# Editing an antibody Fv against a DUF5808 protein

Target, a DUF5808 domain-containing protein from an Acidimicrobiia bacterium: MRTTARTDKKSRSGNWKPLKILALGLVIAAVIKELRLPQEERTWHGALGGFVPYDFRMPTMDKVKHTFWDPEGSIIVDRVFGVGWTINLGAVVAKVRSLAG

Starting Fv: VH: DVQLQESGPSLVKPSQTLSLTCSVTGDIIELYAWSWIRKFPGNRLEYMGYVNVVGSAKYNPSLKSRISITRDTSKNQYYLDLNSVTTEDTATYYCANRNGTYWGQGTLVTVSA VL: DIVLTQSPATLSVTPGNSVSLSCRASQSINEDLHWYQQKSHESPRLLIKYAYLRESGIPSRFRGRGRGTRFRLSINSVETEDFGMYFCQQIYGTLYTFGGGTKLEIK

In silico complex, binder last:
Amino acid sequence: MRTTARTDKKSRSGNWKPLKILALGLVIAAVIKELRLPQEERTWHGALGGFVPYDFRMPTMDKVKHTFWDPEGSIIVDRVFGVGWTINLGAVVAKVRSLAG
Amino acid sequence: DVQLQESGPSLVKPSQTLSLTCSVTGDIIELYAWSWIRKFPGNRLEYMGYVNVVGSAKYNPSLKSRISITRDTSKNQYYLDLNSVTTEDTATYYCANRNGTYWGQGTLVTVSA
Amino acid sequence: DIVLTQSPATLSVTPGNSVSLSCRASQSINEDLHWYQQKSHESPRLLIKYAYLRESGIPSRFRGRGRGTRFRLSINSVETEDFGMYFCQQIYGTLYTFGGGTKLEIK
Repeated sequence: MRTTARTDKKSRSGNWKPLKILALGLVIAAVIKELRLPQEERTWHGALGGFVPYDFRMPTMDKVKHTFWDPEGSIIVDRVFGVGWTINLGAVVAKVRSLAG
Repeated sequence: DVQLQESGPSLVKPSQTLSLTCSVTGDIIELYAWSWIRKFPGNRLEYMGYVNVVGSAKYNPSLKSRISITRDTSKNQYYLDLNSVTTEDTATYYCANRNGTYWGQGTLVTVSA
Repeated sequence: DIVLTQSPATLSVTPGNSVSLSCRASQSINEDLHWYQQKSHESPRLLIKYAYLRESGIPSRFRGRGRGTRFRLSINSVETEDFGMYFCQQIYGTLYTFGGGTKLEIK
């Protein structure tokens, strides 16, 4: 396998560069959006174009727990810190267990 | 662009079953958890229960023997059934996602003879 | 059972003044508390998540604080569109129960 896959994986890091550039671009866009606001109106959270969520505030431990491990919650959730969405692994595990039986 | 819409009868007789449908557009309901909430005439909110991503429901203990929340992923809908209603079940019923960011417009259900 | 007690039940205020609404939990819920606004003939609107995190699009005049059992929602310089019902909701348990509400009305 697998040595070629590791080498290819490192060489194929270049295939991940457009995704990393997009992610960095979204972060920069969100920061610029906030900096364009008067200082008293800056909230450091919101959505780009009304759609892509961002949140640069200090997260609570409760928000982290609800984001990453909530078996009763949604699978797709907003990222705790940063731009975009993430996966609630607690809900994914619950879903997988229900399919197994 | 996520929208929720309640539908069902506006008038139900005592002892009958109240059945409501929430139609969801803009999201795949199987990936999210969904709630039913009601508002009584005195402006008090009651969280009735929810259905999770595996299709299991959890209910407010005050309703546990009368309530059923189910979903149909092929229709992108979830449902509320409340059995053996009385006039005290008269309320505006809302569907919402569990974290409370999207709500339906609400539907008033009156229970009277 | 986690019971949320909101006070006062009704709060009368002249626009331009500031107010503070209280929510008390029957047990510690850390910061697992949300605040909602509901105006007449509208659906509830999420204002504050996790005690202090303002939802997108919510004006900065709304501020939440608290931890454990005591929580407050402050509205600085109340505007005419702010009148209506305000509810706290706990998300500490699996069932996300609400407080009894505070009606904010014009004095």

The site spanned a strand segment (H45 to A47), two loop stretches (R57 to T60, D70 to I75) and helical residues from D62 to H66 and A91 to S98. The prefixes H: and L: mark the antibody's heavy and light chains, and unprefixed residues belong to the target. Numbering runs sequentially along each chain.

All structures and outcomes here came from computation, not experiment. Each round was compared with the incumbent, the best design up to that point.

## Round 1: L:D32N/S56D/T94L

In CDR-L1, L:D32 hydrogen-bonded to H66 but lay against the equally negative D62. L:S56 rested on G46, and L:T94 grazed E72.

The variant ranked higher and became the incumbent. L:N32 hydrogen-bonded to both D62 and H66, L:D56 stayed on G46, and L:L94 packed against E72. Replacing a repulsion with a hydrogen bond plausibly helped, though the three swaps were not separated.

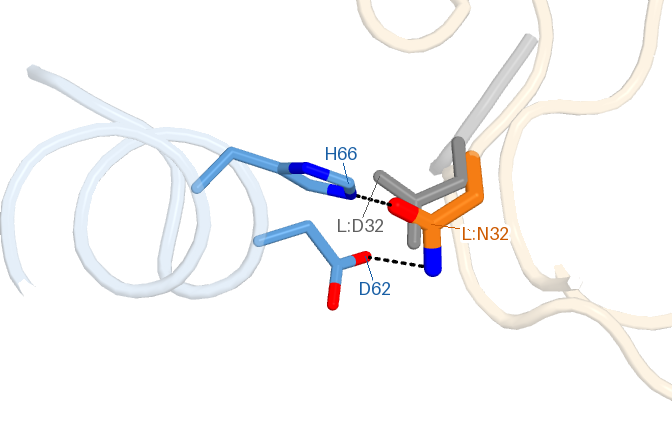
L:D32N beside D62 and H66, with the old side chain gray, the new one orange and target residues blue. Dashes in these pictures mark polar contacts in a single prediction; the discussion ignores those that don't recur across predictions.

## Round 2: H:E30K

H:E30, in CDR-H1, leaned on K95 and formed a salt bridge with it.

Reversing the charge ranked lower. The lysine hardly reached K95, probably because two positive side chains repel.

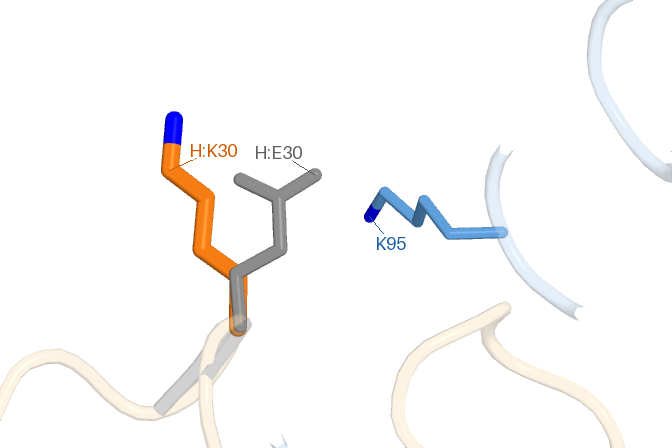
H:E30K near K95.

## Round 3: H:L31I/A33R and L:I29P

H:L31 touched I76 and paired its backbone with that of I75. H:A33 sat on G73, its backbone bonded to S74, while L:I29 brushed D62.

This combination ranked far lower, with no reliable binding pose. Arginine may have crowded the target loop, or proline may have distorted CDR-L1, but no single swap could be blamed.

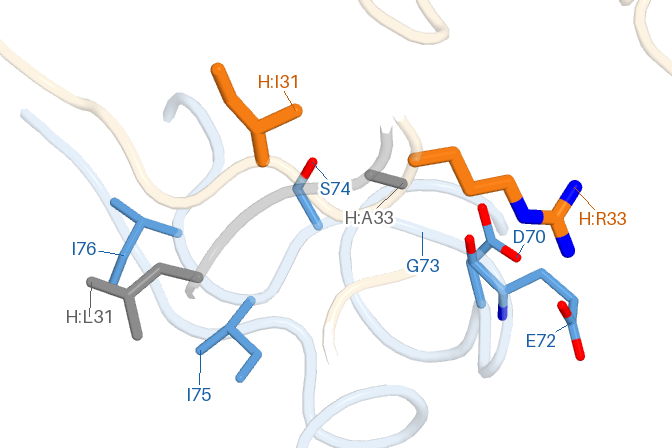
H:A33R/L31I overlaid on the incumbent's pose, with D70 and E72 to I76.

## Round 4: L:N32L

L:N32 lay against D62 and hydrogen-bonded to it and to H66.

With leucine, the design ranked lower. It packed on H66 but could make neither bond, and new contacts from its neighbors apparently did not compensate. This spot seemed to favor a polar side chain.

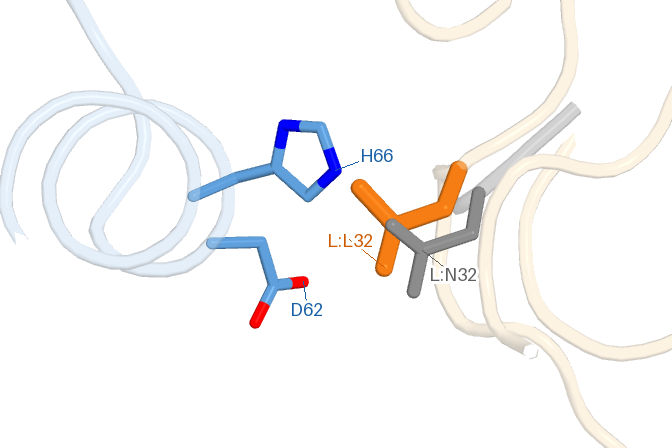
L:N32L with D62 and H66.

## Round 5: H:Y32V

The ring of H:Y32, in CDR-H1, covered S74 and I76.

The ranking stayed about level, so the incumbent remained. Valine touched only S74, suggesting that the ring's reach to I76 contributed little.

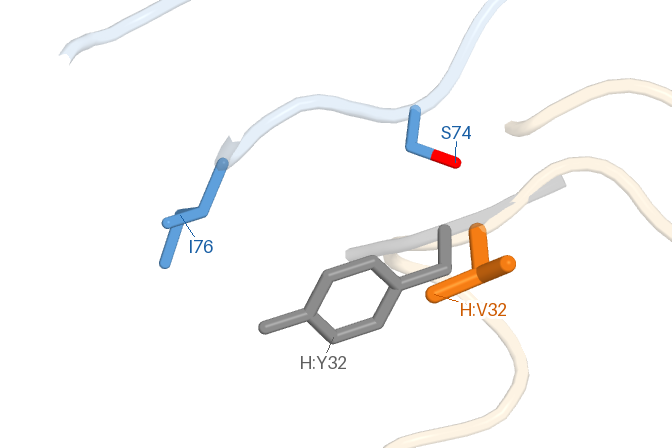
H:Y32V next to S74 and I76.

## Round 6: H:Y50R

In CDR-H2, H:Y50 both packed against E72 and hydrogen-bonded to it.

Arginine ranked far lower and left the complex without a dependable pose. Although its charge complements glutamate, H:K58 and H:R98 already flanked E72, and the tyrosine's shape may have mattered more than another cation.

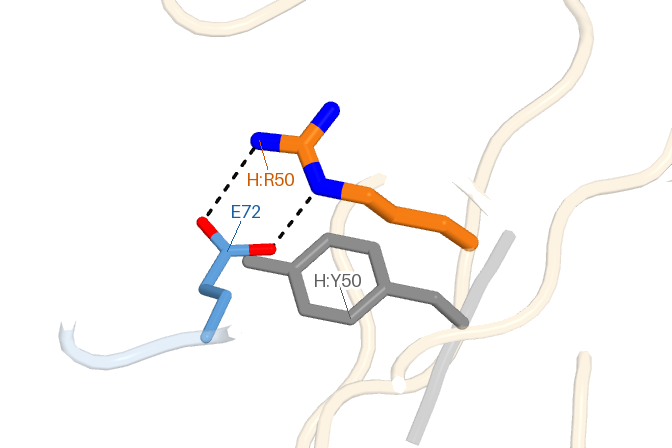
H:Y50R with E72.

## Round 7: L:Y96V

L:Y96, in CDR-L3, made only glancing contact with H66 and D70.

The swap ranked lower. Valine had no stable target contact, and two hydrogen bonds disappeared, from H:R98 to the E72 backbone and from the L:I91 backbone to H66. The ring probably held those neighbors in position.

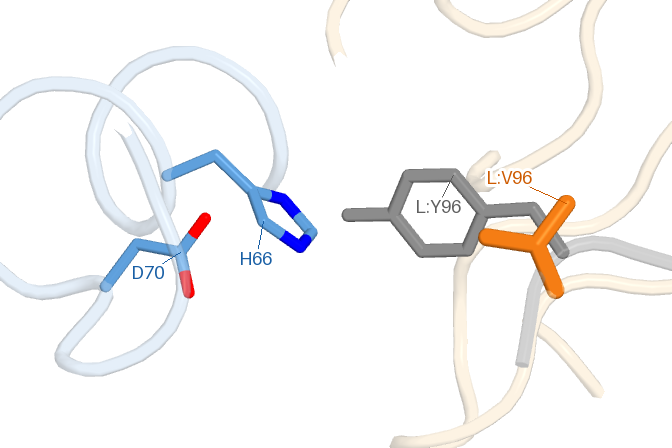
L:Y96V near H66 and D70.

## Round 8: H:A33Y and L:N30K/D56T

H:A33 nestled against G73 and bonded to S74 through its backbone. L:N30 skimmed D62, and L:D56 rested on G46.

Together these swaps ranked far lower, and no convincing pose emerged. As in round 3, a bulky residue had replaced H:A33, hinting at limited room there, though both rounds included other changes.

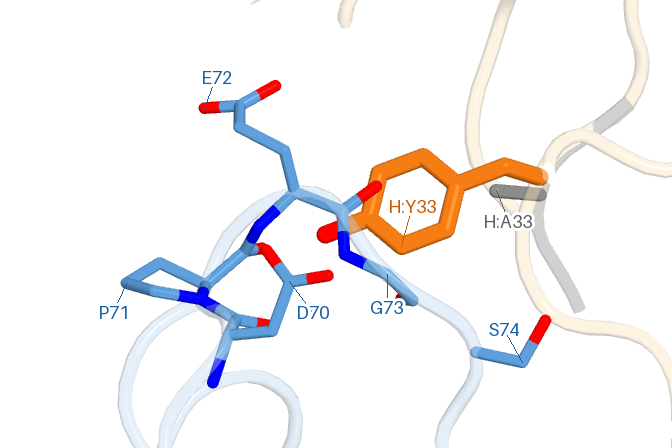
H:A33Y overlaid on the incumbent's pose, with D70 to S74.

## Round 9: L:R54I

L:R54, in CDR-L2, used its backbone to hydrogen-bond to R57.

Isoleucine ranked higher and was carried forward. The same bond persisted, so the contacts did not explain the gain. Removing a positive charge near R57 was one possible cause.

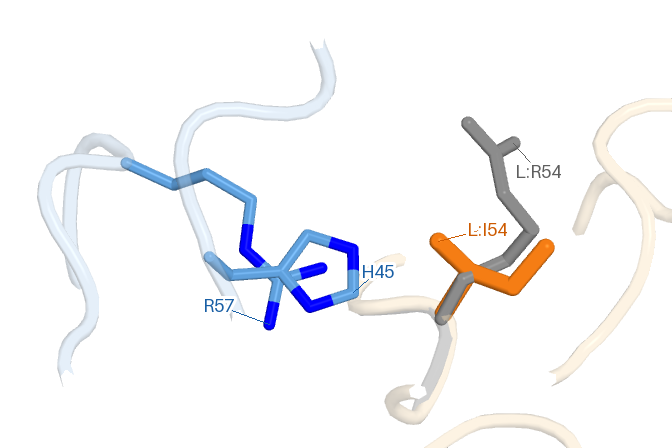
L:R54I with H45 and R57.

## Round 10: L:N32D/I54R/L94K

L:N32 bonded to D62 and H66, the L:I54 backbone held R57, and L:L94 packed against E72.

The trio ranked far lower. Aspartate brought back the repulsion with D62, arginine undid the previous swap despite an added backbone bond to H45, and lysine touched E72 without forming a salt bridge. The two reversions likely contributed, but their shares were unknown.

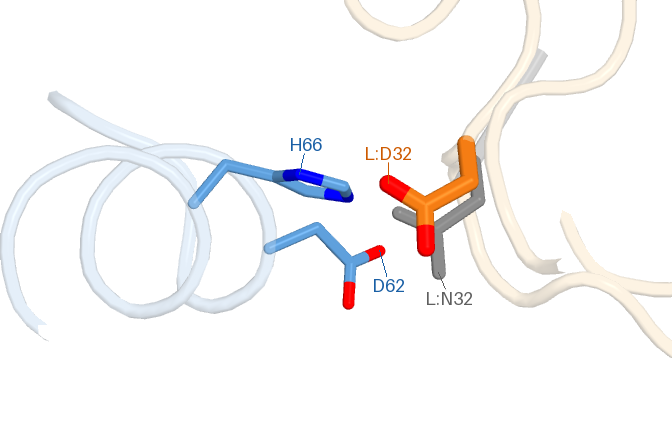
L:N32D with D62 and H66.

## Round 11: L:E31A

L:E31 touched T60 and made a backbone hydrogen bond to D62, with its own negative charge close to that aspartate.

Alanine ranked about the same and was not adopted. The backbone bond survived and the repulsion vanished, but lost contact with T60, and between H:R98 and E72, may have offset any benefit.

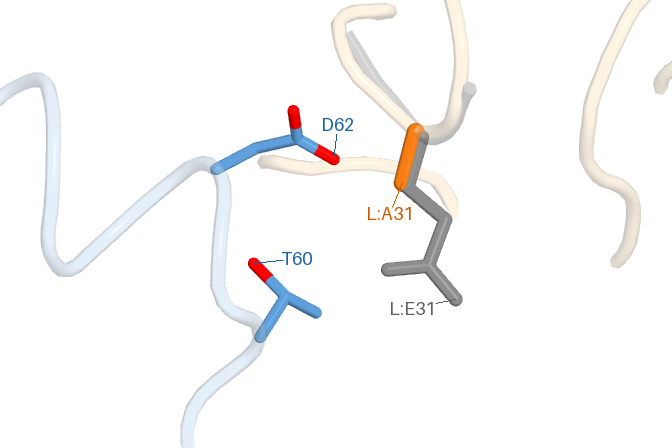
L:E31A near T60 and D62.

## Round 12: L:N30G

L:N30 sat at the edge of the interface, just brushing D62.

The ranking hardly moved, and the incumbent stood. Glycine was equally peripheral, so the asparagine side chain appeared dispensable.

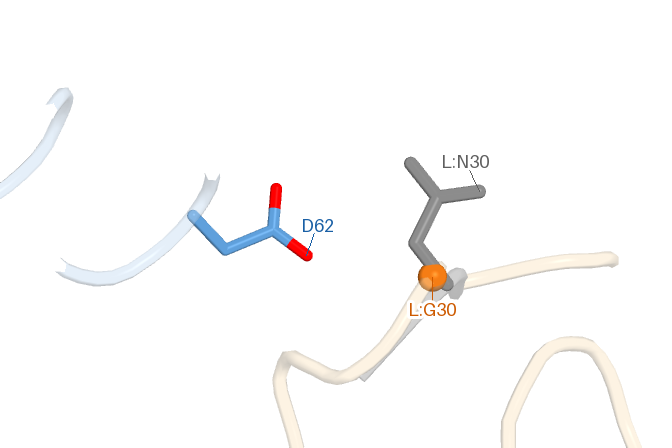
L:N30G beside D62.

## Round 13: H:E30D/R98Q and L:L53D

H:E30 paired with K95. H:R98, in CDR-H3, formed a salt bridge with D70, packed on E72 and bonded to its backbone. L:L53 lay against R57 and K63.

This set ranked lower. H:D30 kept the K95 salt bridge and L:D53 gained bridges to R57 and K63, but H:Q98 retained only the bond to the E72 backbone. Losing the D70 pairing may have outweighed the new ones, or aspartate may have suited its position less well than leucine.

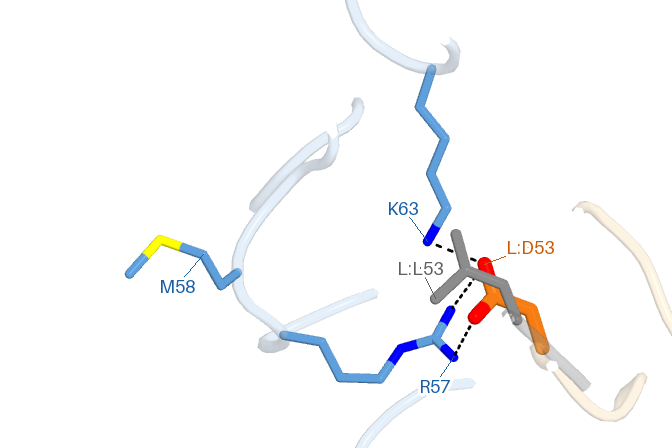
L:L53D with R57, M58 and K63.

## Round 14: H:Y32N and L:N30G/E31A

H:Y32 covered S74 and I76, L:N30 grazed D62, and L:E31 touched T60 while its backbone bonded to D62.

The variant ranked higher and took over as incumbent. H:N32 hydrogen-bonded to S74, and L:A31 kept both contacts without the negative charge. Nearby, H:E30 traded its K95 salt bridge for a backbone bond, and H:A33 lost its bond to S74. Both light-chain swaps had been neutral alone, which pointed toward H:Y32N or a combined effect.

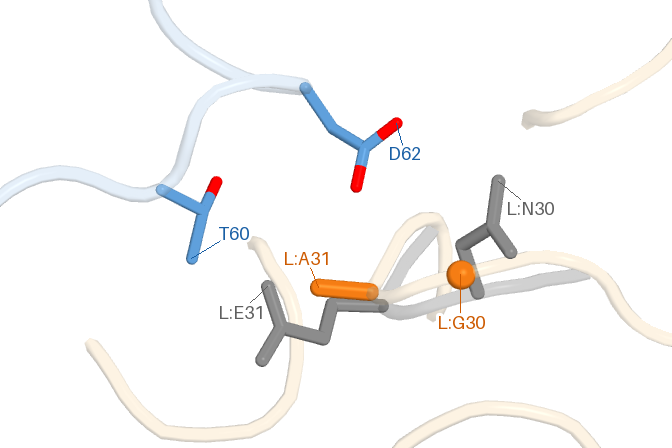
L:E31A/N30G with T60 and D62.

## Round 15: H:N32S

H:N32 rested on S74 and hydrogen-bonded to it.

Serine ranked roughly even, leaving asparagine in place. It preserved the hydrogen bond, suggesting that either small polar residue could serve.

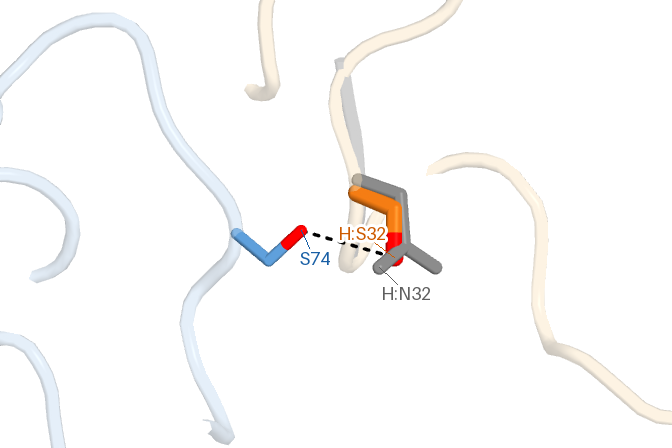
H:N32S beside S74.

## Round 16: H:N32F

The same asparagine, with its bond to S74, was next exchanged for phenylalanine.

The design ranked lower. The ring packed on S74 and I76, much as tyrosine had, but the side-chain hydrogen bond was gone. With the valine and serine results, this implied that bonding to S74 mattered more than bulk.

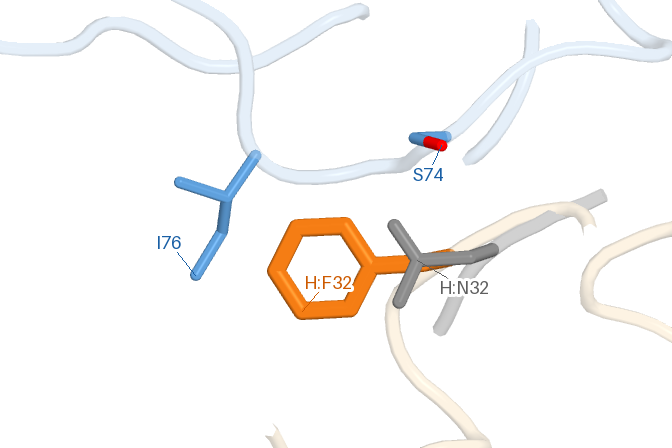
H:N32F with S74 and I76.

## Round 17: H:A33S/V54L and L:Y52D

H:A33 now only skimmed E72 and S74. H:V54 fitted against A94, K95 and S98, while L:Y52 packed on T60 and bonded to the M58 backbone.

These swaps ranked lower. Serine gained a bond to the E72 backbone and leucine kept the helix contacts, but L:D52 made no lasting contact. Losing the tyrosine was the likeliest cause, though it was not tested alone.

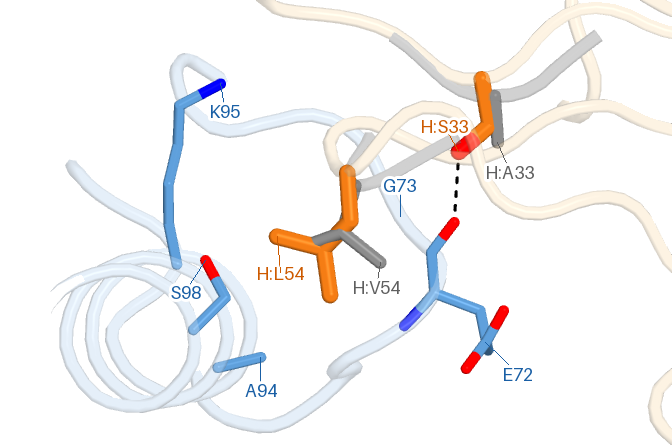
H:V54L/A33S with E72, G73, A94, K95 and S98.

## Round 18: H:V54F

H:V54, in CDR-H2, sat on the helix surface formed by A94, K95 and S98.

Phenylalanine ranked far lower. It only grazed P71 and K95, and the backbone bonds from H:E30 and H:V53 to K95 and from H:L31 to I75 all broke. The ring was probably too large and shifted the heavy chain.

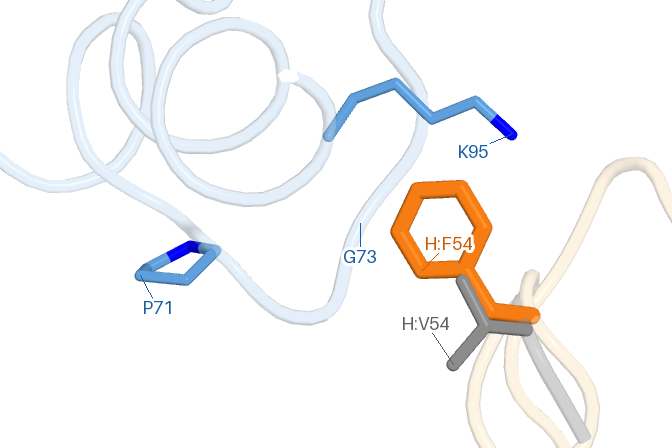
H:V54F with P71, G73 and K95, the earlier binder overlaid on the new pose.

## The final design

The round 14 design was the overall best, carrying H:Y32N and L:N30G/E31A/D32N/R54I/S56D/T94L. It ranked far higher than the start, and its interface was predicted with confidence.

Final Fv: VH: DVQLQESGPSLVKPSQTLSLTCSVTGDIIELNAWSWIRKFPGNRLEYMGYVNVVGSAKYNPSLKSRISITRDTSKNQYYLDLNSVTTEDTATYYCANRNGTYWGQGTLVTVSA VL: DIVLTQSPATLSVTPGNSVSLSCRASQSIGANLHWYQQKSHESPRLLIKYAYLIEDGIPSRFRGRGRGTRFRLSINSVETEDFGMYFCQQIYGLLYTFGGGTKLEIK

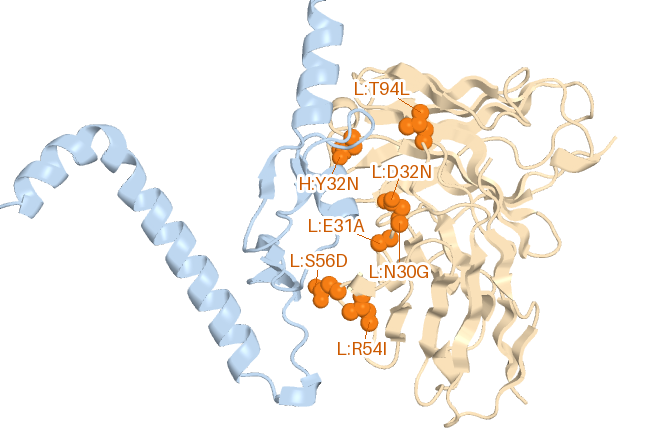
The final complex, with the target pale blue, the binder pale orange and side chains that differ from the start as orange spheres.

## What this target wants

At the D70 to I75 loop, the predictions favored tyrosine at H:50 and arginine at H:98, with H:N52 and H:K58 also engaging E72. They preferred a small polar residue at H:32 to bond with S74. Against the A94 to S98 helix, a compact aliphatic side chain at H:54 fitted, leaving the nearby backbone bonds intact.

On the light chain, they favored a neutral amide at L:32 for D62 and H66, isoleucine over arginine at L:54, and tyrosine at L:96 as apparent support for its neighbors. The best design also kept L:Y50 on D62, K63 and H66, and L:Y52 on M58 and T60.

The modelled results argued against lysine at H:30, arginine at H:50, an aromatic ring at H:54 and leucine at L:32. On evidence from combined swaps only, they also disfavored bulk at H:33 and aspartate at L:32 or L:52.